# Mutating a minibinder against a Marinobacter phasin

The target is a phasin family protein from Marinobacter.

Target sequence: MDNDLIDSVHEKSRELVERATRFNETLFEQFTKATELQVLTFRRYADAAVEQARKVGDVKSLDDLKELSEEQARDFKAMSDQFCADWEAWQEYFFKAREQMHHLFDEEH

Starting binder sequence: GDFFEDFIDDFFEFFIRSNFYFQAALLHGYRIGMIILQIKALGRLLGRIIRRLPDPDPDPDDEEEEKEIKKLKKILAKELKEVKKALKKLAQ

Predicted structure:
């Protein structure tokens, strides 16, 4: 009777379950963080849109419209630059998360 | 490599790409919204200007001025029509 073999199989099975659990927790954490960023970005753009709608309501002349148009062009450029910077930071974050998940399975080796 | 390593890589590639397109769509949607707001404001201002222009006056002393006022009203009416067409096209 190979009780040592049976014990070894049970120990490996427990280790696989623990690693699968941590893998799933890490995956869910990354999904949750990405969802939070999407919500925050949507809120940012929604708040900007409400403010712009308020400013459009105050437009009384062609000079006012010209000034608002120039402000909106500057703001959009800044928002585009921020989008690019945020995406670069996100790529670093996802790269680190991917490495953590690879490390969870590399410990067997 | 390993099946799990390939799955991890594929998942993160899909996840990263999907999030990028979603964020870009939000930014582009904001841009379109700003353009629509600008066009609506322009249309409102042009409508006000056209309604405030004086009606034609047949007084001979001002015949040349009345021609210029009529011409300006036609130009502004054309611009308002183009603004309304742009708004209709963007709303589709």

All structures and changes in binding described here come from computation, not experiment.

## Leucine 27 to valine

Q: Is mutating the binder's leucine 27 to valine expected to keep, gain or lose binding to the target?

A: It is likely to lose binding, so the starting design remains the running best. Leu27 nestles among the target's Tyr45, Phe76, Met79, Ser80 and Phe83. The candidate cannot be placed reliably on the target. Valine is also hydrophobic, but is probably too short to fill this largely aromatic pocket.

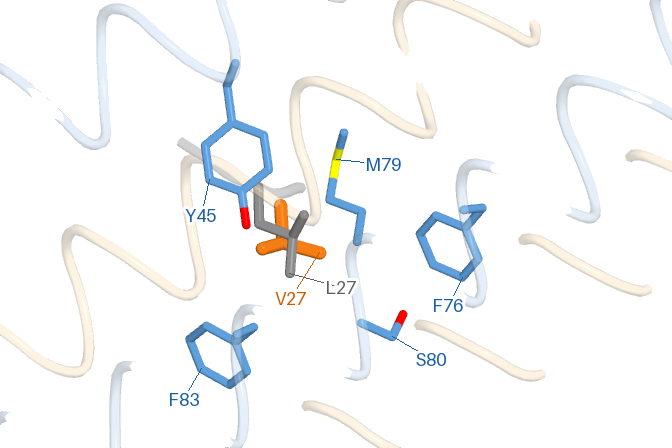
Leucine 27 to valine, with the old side chain gray, the new one orange, and target residues Tyr45, Phe76, Met79, Ser80 and Phe83 blue. Each close-up shows one of several predicted models, with close polar atoms joined by dashes; the text goes by what most predictions agree on, which may be fewer bonds.

## Aspartate 9 to alanine

Q: State whether aspartate 9 to alanine is predicted to be favourable or unfavourable for binding.

A: Neither; it looks neutral and is not kept. Asp9 forms a salt bridge with the target's Arg98 and a hydrogen bond with His102, whereas alanine only grazes Met101. The binder's Glu13 takes over the pairing with Arg98, which may offset the loss.

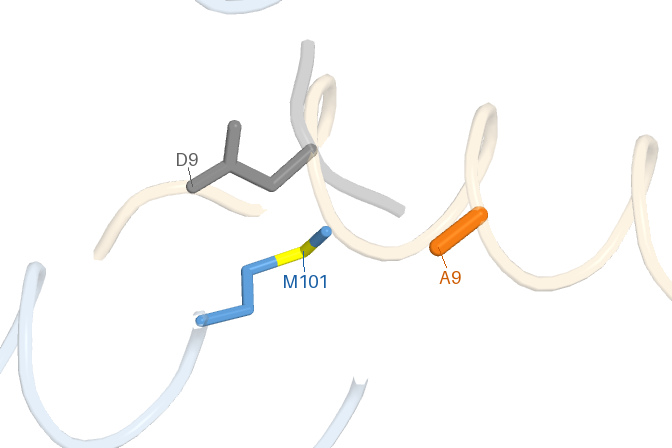
Aspartate 9 to alanine beside target Met101, with the old binder overlaid on the new pose.

## Asparagine 19 to leucine

Q: Tell me whether asparagine 19 to leucine leaves predicted binding better or worse than the running best.

A: Better, and this candidate becomes the running best. Asn19, in the binder's first helix, hydrogen-bonds to the target's Gln38 and rests against Trp87. Leucine gives up the bond but touches both residues, along with Ala34 and Phe94. In such aromatic surroundings, burying a hydrophobic side chain appears to be worth more than the polar bond.

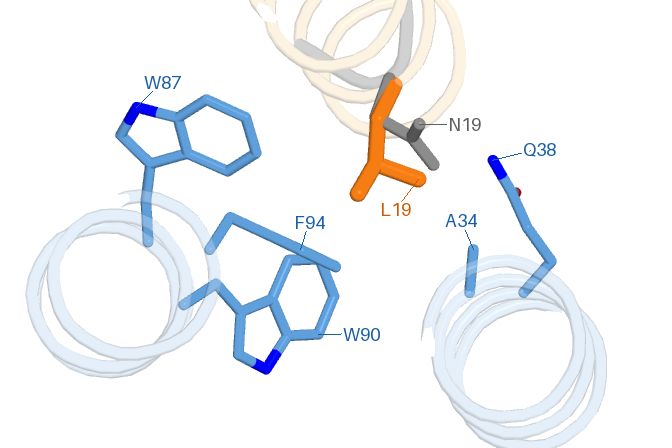
Asparagine 19 to leucine among target Ala34, Gln38, Trp87, Trp90 and Phe94.

## Tyrosine 30 to glutamine

Q: Should the tyrosine 30 to glutamine candidate keep, gain or lose binding?

A: It is likely to lose a great deal, and is dropped. The Tyr30 ring lies against the target's Ala48, Ala49 and Met79. With glutamine, no dependable binding arrangement emerges. A flexible amide is presumably a poor substitute for tyrosine's particular shape and chemistry on this nonpolar patch.

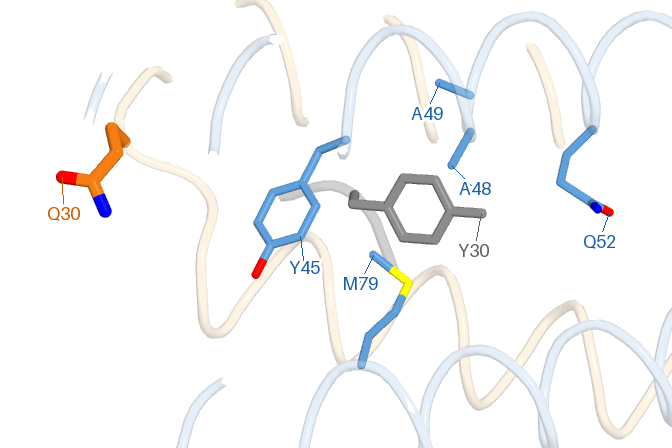
Tyrosine 30 to glutamine, overlaid on the earlier pose near target Tyr45, Ala48, Ala49, Gln52 and Met79.

## Methionine 34 to glutamate

Q: State whether methionine 34 to glutamate is expected to help or harm binding.

A: It is strongly unfavourable in the prediction, and the running best stands. Met34 fits between the target's Ala49, Gln52 and Gln72, while the candidate's position on the target is uncertain. None of these neighbours is positively charged, so glutamate would probably be buried without a compensating partner.

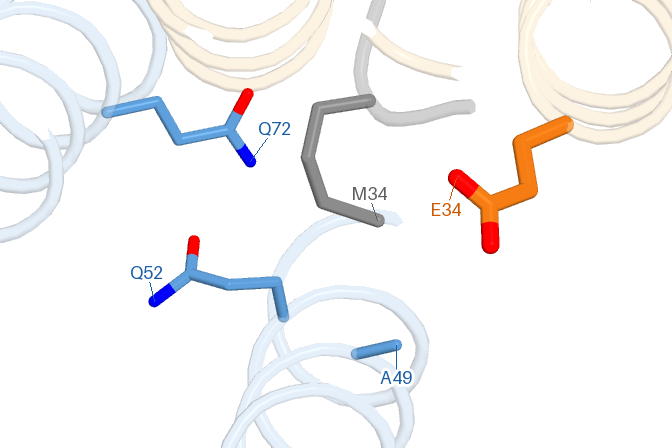
Methionine 34 to glutamate, overlaid on the earlier pose near target Ala49, Gln52 and Gln72.

## Phenylalanine 4 to isoleucine, phenylalanine 20 to tyrosine, arginine 44 to leucine

Q: Tell me whether phenylalanine 4 to isoleucine, phenylalanine 20 to tyrosine and arginine 44 to leucine together leave predicted binding better or worse.

A: Neither; binding looks about equal, and none is kept. Ile4 still meets the target's Phe105, and Tyr20 preserves the packing against Phe83 and Trp87. Leu44 loses arginine's hydrogen bond to the backbone of target Val56, though the binder's Ala41 now contacts that valine. These positions seem tolerant, although opposing effects could be cancelling.

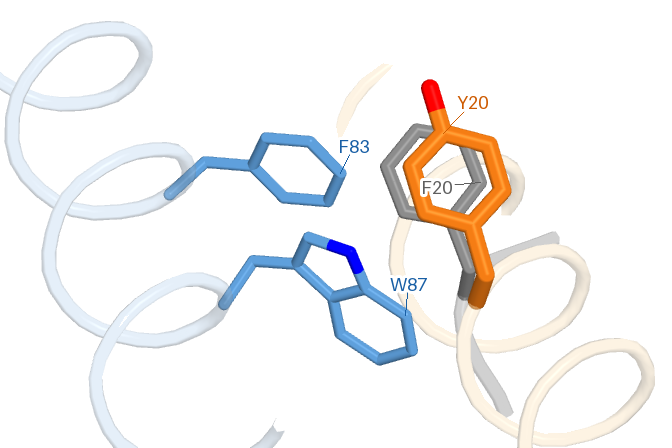
Phenylalanine 20 to tyrosine beside target Phe83 and Trp87.

## Phenylalanine 20 to valine, leucine 27 to aspartate

Q: With phenylalanine 20 to valine and leucine 27 to aspartate, is the binder expected to keep, gain or lose binding?

A: It is likely to lose heavily, so both mutations are discarded. No trustworthy pose is found. Valine removes the ring that lies against the target's Phe83 and Trp87, while aspartate brings a charge into the hydrophobic pocket around Phe76 and Met79. Either could be damaging, and their shares cannot be separated.

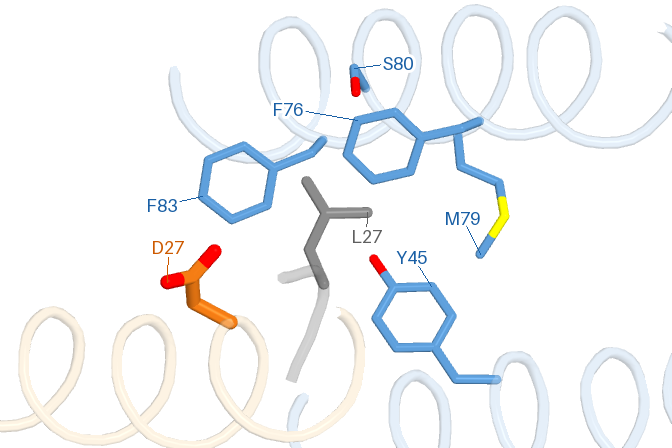
Leucine 27 to aspartate, overlaid on the earlier pose near target Tyr45, Phe76, Met79, Ser80 and Phe83.

## Leucine 45 to tryptophan

Q: State whether leucine 45 to tryptophan is predicted to be favourable or unfavourable.

A: Favourable, and it joins the running best. Leu45 touches the target's loop of Val59, Lys60 and Ser61, plus Leu62 and Leu65. Tryptophan retains only Lys60 and Ser61, and the binder's Arg44 and Arg48 lose hydrogen bonds to the target backbone. However, Glu65, Glu68 and Ile69 of the binder's second helix now reach target Leu62. That shift may help, but the contacts do not clearly explain the gain.

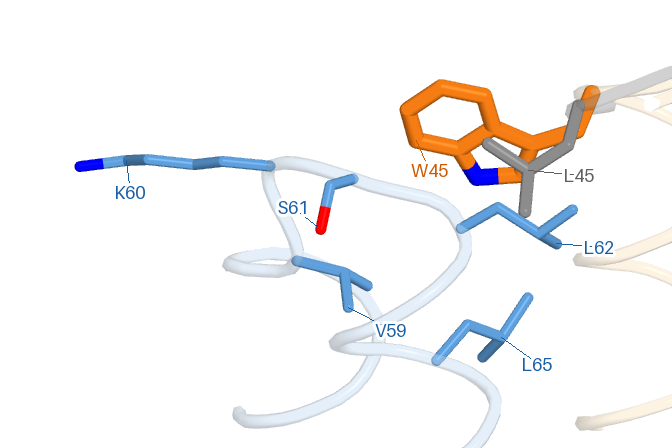
Leucine 45 to tryptophan beside target Val59, Lys60, Ser61, Leu62 and Leu65.

## Tyrosine 30 to phenylalanine

Q: Tell me whether tyrosine 30 to phenylalanine is expected to bind better or worse than the running best.

A: Far worse, and Tyr30 stays. Here it contacts the target's Tyr45, Ala48, Ala49 and Met79. Phenylalanine lacks only the hydroxyl, yet the candidate has no reliable pose. Tyr30 shows no hydrogen bond to the target, so the contacts leave this unexplained. Taken with the glutamine result, it suggests that both ring and hydroxyl matter.

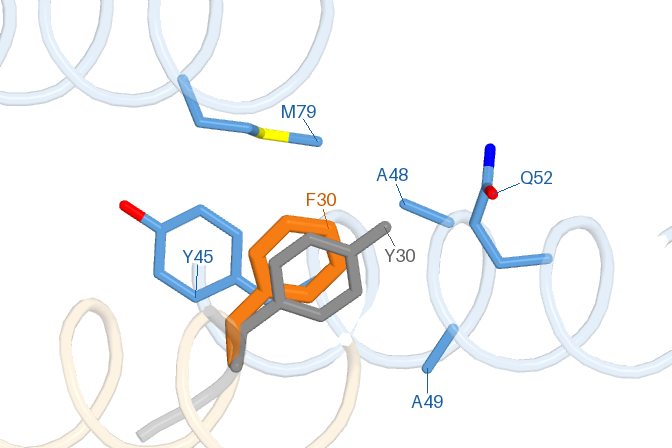
Tyrosine 30 to phenylalanine near target Tyr45, Ala48, Ala49, Gln52 and Met79.

## Phenylalanine 12 to lysine

Q: Is the phenylalanine 12 to lysine candidate expected to keep, gain or lose binding?

A: It is likely to lose much of its binding, and is set aside. Phe12 sits against the target's Gln30, Ala97, Arg98 and Met101; with lysine, the complex cannot be modelled with confidence. Losing the ring and placing a positive charge beside Arg98 are both plausible causes.

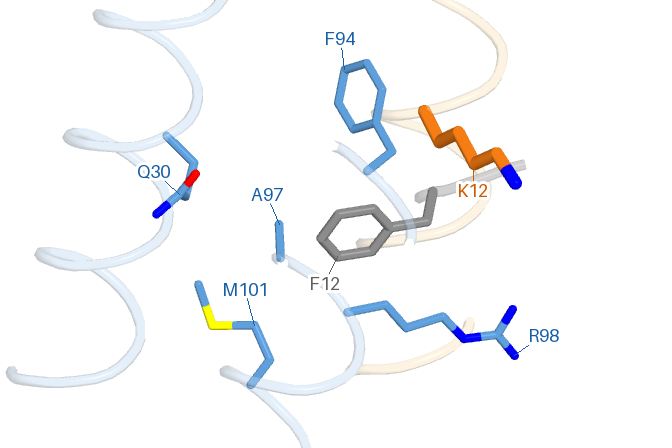
Phenylalanine 12 to lysine near target Gln30, Phe94, Ala97, Arg98 and Met101.

## Glutamate 5 to tyrosine, leucine 72 to phenylalanine

Q: State whether glutamate 5 to tyrosine with leucine 72 to phenylalanine is predicted to be favourable or unfavourable.

A: Favourable, and both are carried forward. Glu5 touches the target's His102 but lies close to the similarly charged Asp106. Tyrosine keeps the histidine contact and hydrogen-bonds to Asp106, replacing a likely repulsion with an attraction. In the binder's second helix, Phe72 retains leucine's contact with target Lys66 and adds Ser69. Either mutation, or both, could supply the gain.

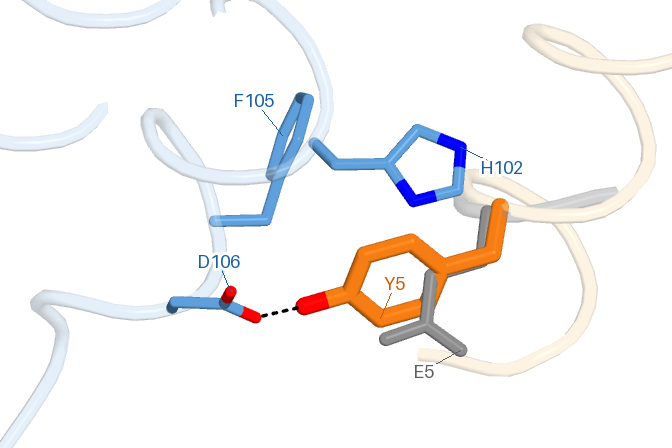
Glutamate 5 to tyrosine beside target His102, Phe105 and Asp106.

## Phenylalanine 11 to glutamine, arginine 31 to lysine

Q: Tell me whether phenylalanine 11 to glutamine with arginine 31 to lysine leaves predicted binding better or worse.

A: Much worse, with no convincing pose, and neither is kept. Phe11 lies against the target's Leu27 and Phe31, a hydrophobic surface that probably suits glutamine poorly. Arg31 rests on the target's Ala73 and Phe76; lysine preserves its charge but lacks the flat guanidinium group that can stack on a ring. The loss cannot be assigned to either alone.

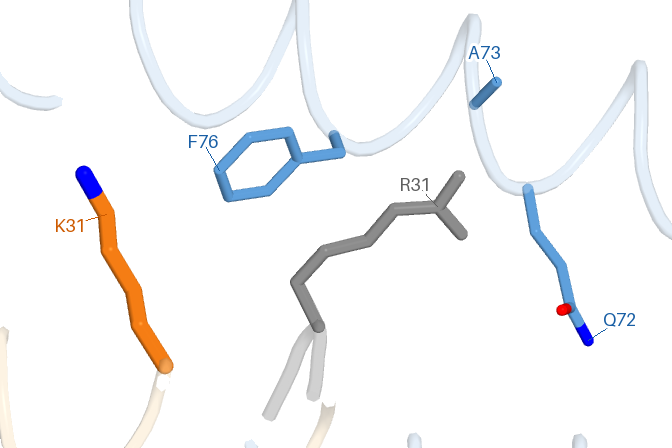
Arginine 31 to lysine, overlaid on the earlier pose near target Gln72, Ala73 and Phe76.

## Phenylalanine 12 to tyrosine

Q: Should the phenylalanine 12 to tyrosine candidate keep, gain or lose binding?

A: It is likely to lose binding, and the running best is unchanged. Tyrosine keeps the contacts with the target's Ala97, Arg98 and Met101, adds Phe94 and hydrogen-bonds to Gln30. Nearby, the binder's Phe15 loses target Gln30, and Leu19 trades target Ala34 and Leu37 for Trp90. In this setting, the new bond may not repay the rearranged packing.

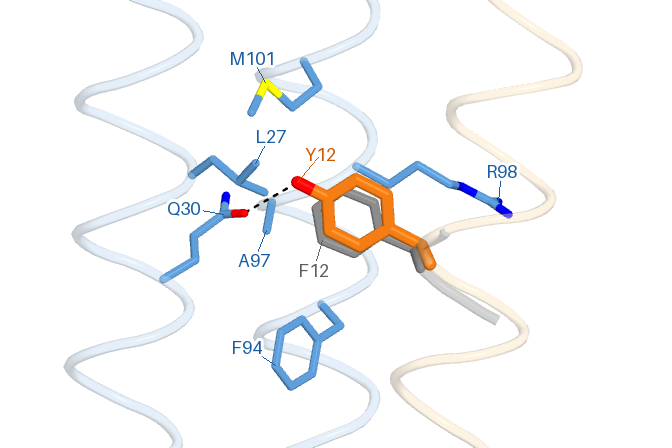
Phenylalanine 12 to tyrosine among target Leu27, Gln30, Phe94, Ala97, Arg98 and Met101.

## Phenylalanine 12 to tyrosine, tryptophan 45 to leucine, glutamate 79 to lysine

Q: State whether combining phenylalanine 12 to tyrosine, tryptophan 45 to leucine and glutamate 79 to lysine is expected to favour binding.

A: It is predicted to be unfavourable, and is dropped. Tyr12 again bonds to the target's Gln30, with the same shifts at the binder's Phe15 and Leu19. Leu45 holds tryptophan's contacts and adds target Val59, while position 79 has no lasting target contact before or after. The result resembles Tyr12 alone, suggesting that its companions do not rescue it.

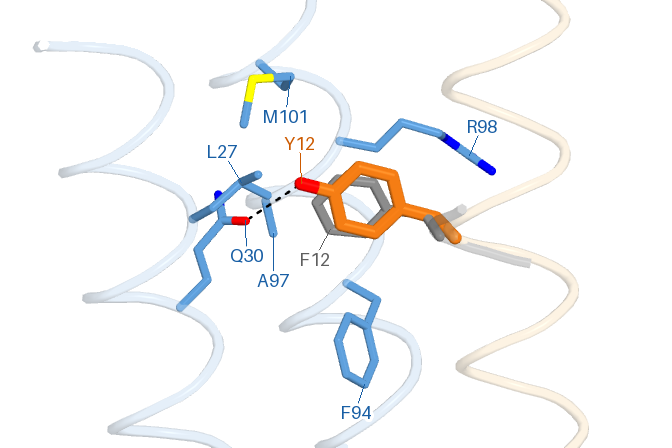
Phenylalanine 12 to tyrosine with target Leu27, Gln30, Phe94, Ala97, Arg98 and Met101.

## Tryptophan 45 to leucine, lysine 73 to methionine

Q: Tell me whether tryptophan 45 to leucine with lysine 73 to methionine leaves predicted binding better or worse.

A: Neither; it looks about equal, and Trp45 stays. Leucine touches the target's Ser61 and Leu62 but loses Lys60, while the binder's Arg44 and Arg48 regain their backbone hydrogen bonds. Position 73 makes no persistent target contact either way. Tryptophan's earlier advantage may therefore depend on the surrounding sequence.

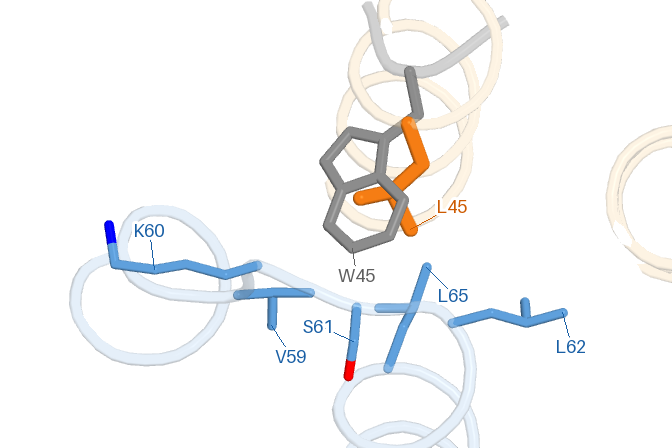
Tryptophan 45 to leucine beside target Val59, Lys60, Ser61, Leu62 and Leu65.

## Glutamate 68 to tyrosine

Q: Is glutamate 68 to tyrosine expected to keep, gain or lose binding?

A: A large loss is likely, so Glu68 is retained. From the binder's second helix, it forms a salt bridge with the target's Lys66. Tyrosine cannot supply that negative charge, and the candidate's placement becomes unreliable. The charge pair probably helps secure this end of the interface, though the ring's bulk might also interfere.

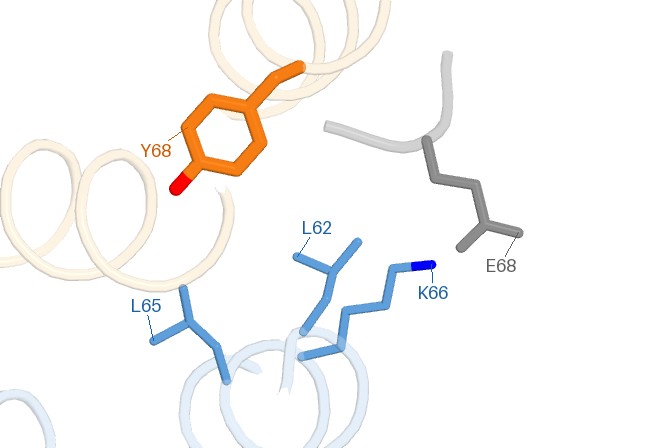
Glutamate 68 to tyrosine, overlaid on the earlier pose near target Leu62, Leu65 and Lys66.

## Lysine 73 to methionine

Q: State whether lysine 73 to methionine alone is predicted to be favourable or unfavourable.

A: Neither; it looks neutral, and the running best stands. Neither side chain stays in touch with the target, which probably explains why removing the charge matters so little.

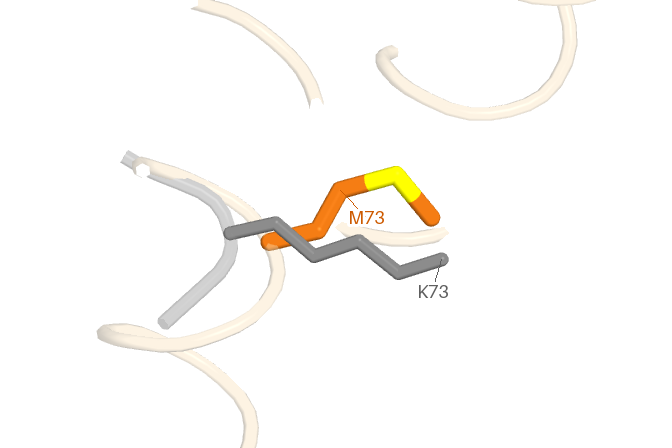
Lysine 73 to methionine, with no target residue close enough to be drawn.

## Leucine 42 to alanine, tryptophan 45 to leucine

Q: Tell me whether leucine 42 to alanine with tryptophan 45 to leucine leaves predicted binding better or worse.

A: Far worse, with no dependable pose, and the pair is discarded. Leu42 meets the target's Leu65, and Trp45 covers Lys60, Ser61 and Leu62. Because leucine at 45 is tolerated in other candidates, suspicion falls on the cavity that Ala42 would leave, although shrinking both side chains together may be what matters.

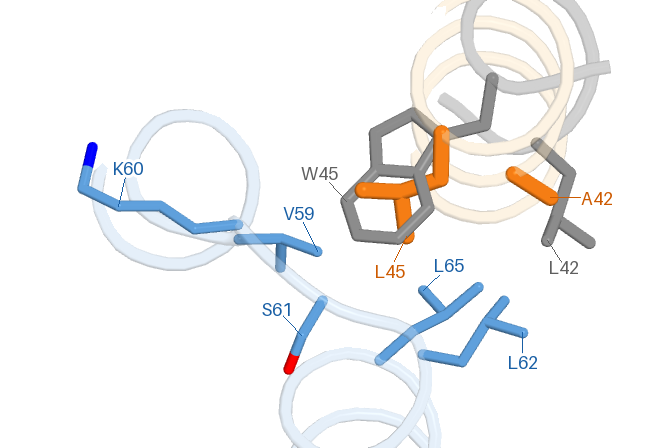
Tryptophan 45 to leucine and leucine 42 to alanine near target Val59, Lys60, Ser61, Leu62 and Leu65.

## Phenylalanine 12 to tyrosine, alanine 41 to valine, lysine 73 to methionine

Q: With phenylalanine 12 to tyrosine, alanine 41 to valine and lysine 73 to methionine, should the binder keep, gain or lose binding?

A: It is likely to gain binding, and all three are kept. Tyr12 hydrogen-bonds to the target's Gln30 and now reaches Phe31 and Phe94, while losing Met101. Ala41 rests on target Leu65, whereas valine only brushes Leu65 and Val56. Met73 stays clear of the target. Alone, Tyr12 is predicted to hurt and Met73 to be neutral, so Val41 or the combination may be responsible. Val41 is never tested separately, and its faint contacts do not explain the gain.

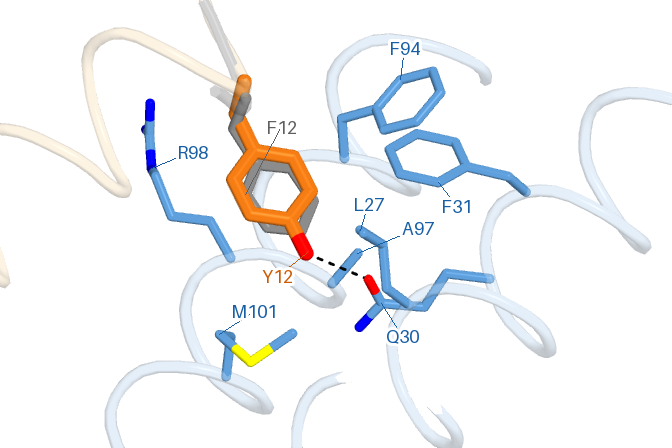
Phenylalanine 12 to tyrosine among target Leu27, Gln30, Phe31, Phe94, Ala97, Arg98 and Met101.

## The overall best design

This last candidate is the overall best, with a confidently modelled interface and far better predicted binding than the start. It carries Tyr5, Tyr12, Leu19, Val41, Trp45, Phe72 and Met73.

Final binder sequence: GDFFYDFIDDFYEFFIRSLFYFQAALLHGYRIGMIILQIKVLGRWLGRIIRRLPDPDPDPDDEEEEKEIKKFMKILAKELKEVKKALKKLAQ

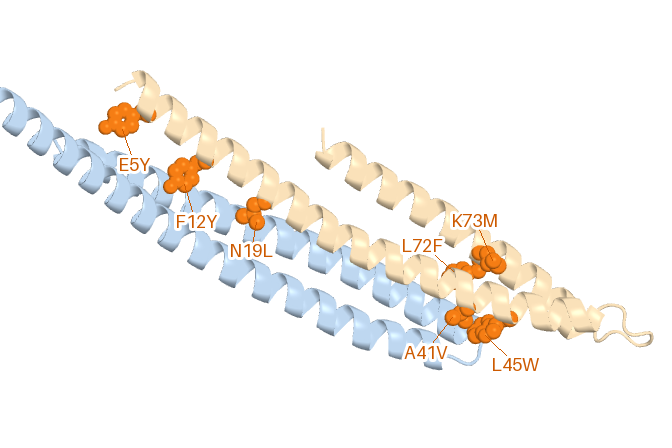
The whole final complex, with the target pale blue, the binder pale orange and side chains that differ from the start as orange spheres.

## What this target wants from a binder

The predictions favour a long helix with a closely fitted hydrophobic face. At its centre, they favour Leu27 in the pocket around the target's Phe76, Met79 and Phe83, tyrosine specifically at 30, and Met34 beside it. Leucine suits position 19, near the target's Trp87 and Phe94. Position 12 needs a ring, with tyrosine favoured only in combination. Evidence from combined mutations also supports keeping Phe11, Arg31, Leu42 and an aromatic residue at 20.

Towards the ends, the predictions favour Glu68 opposite the target's Lys66, tryptophan or, in some settings, leucine at 45, and Tyr5 and Phe72 as a pair. Positions 9 and 73 appear more forgiving.

They disfavour shortening central side chains, putting charges at 12 or 34, and removing the charge at 68. Even a conservative mutation can be costly in these models, and a new hydrogen bond must be weighed against the packing it disturbs.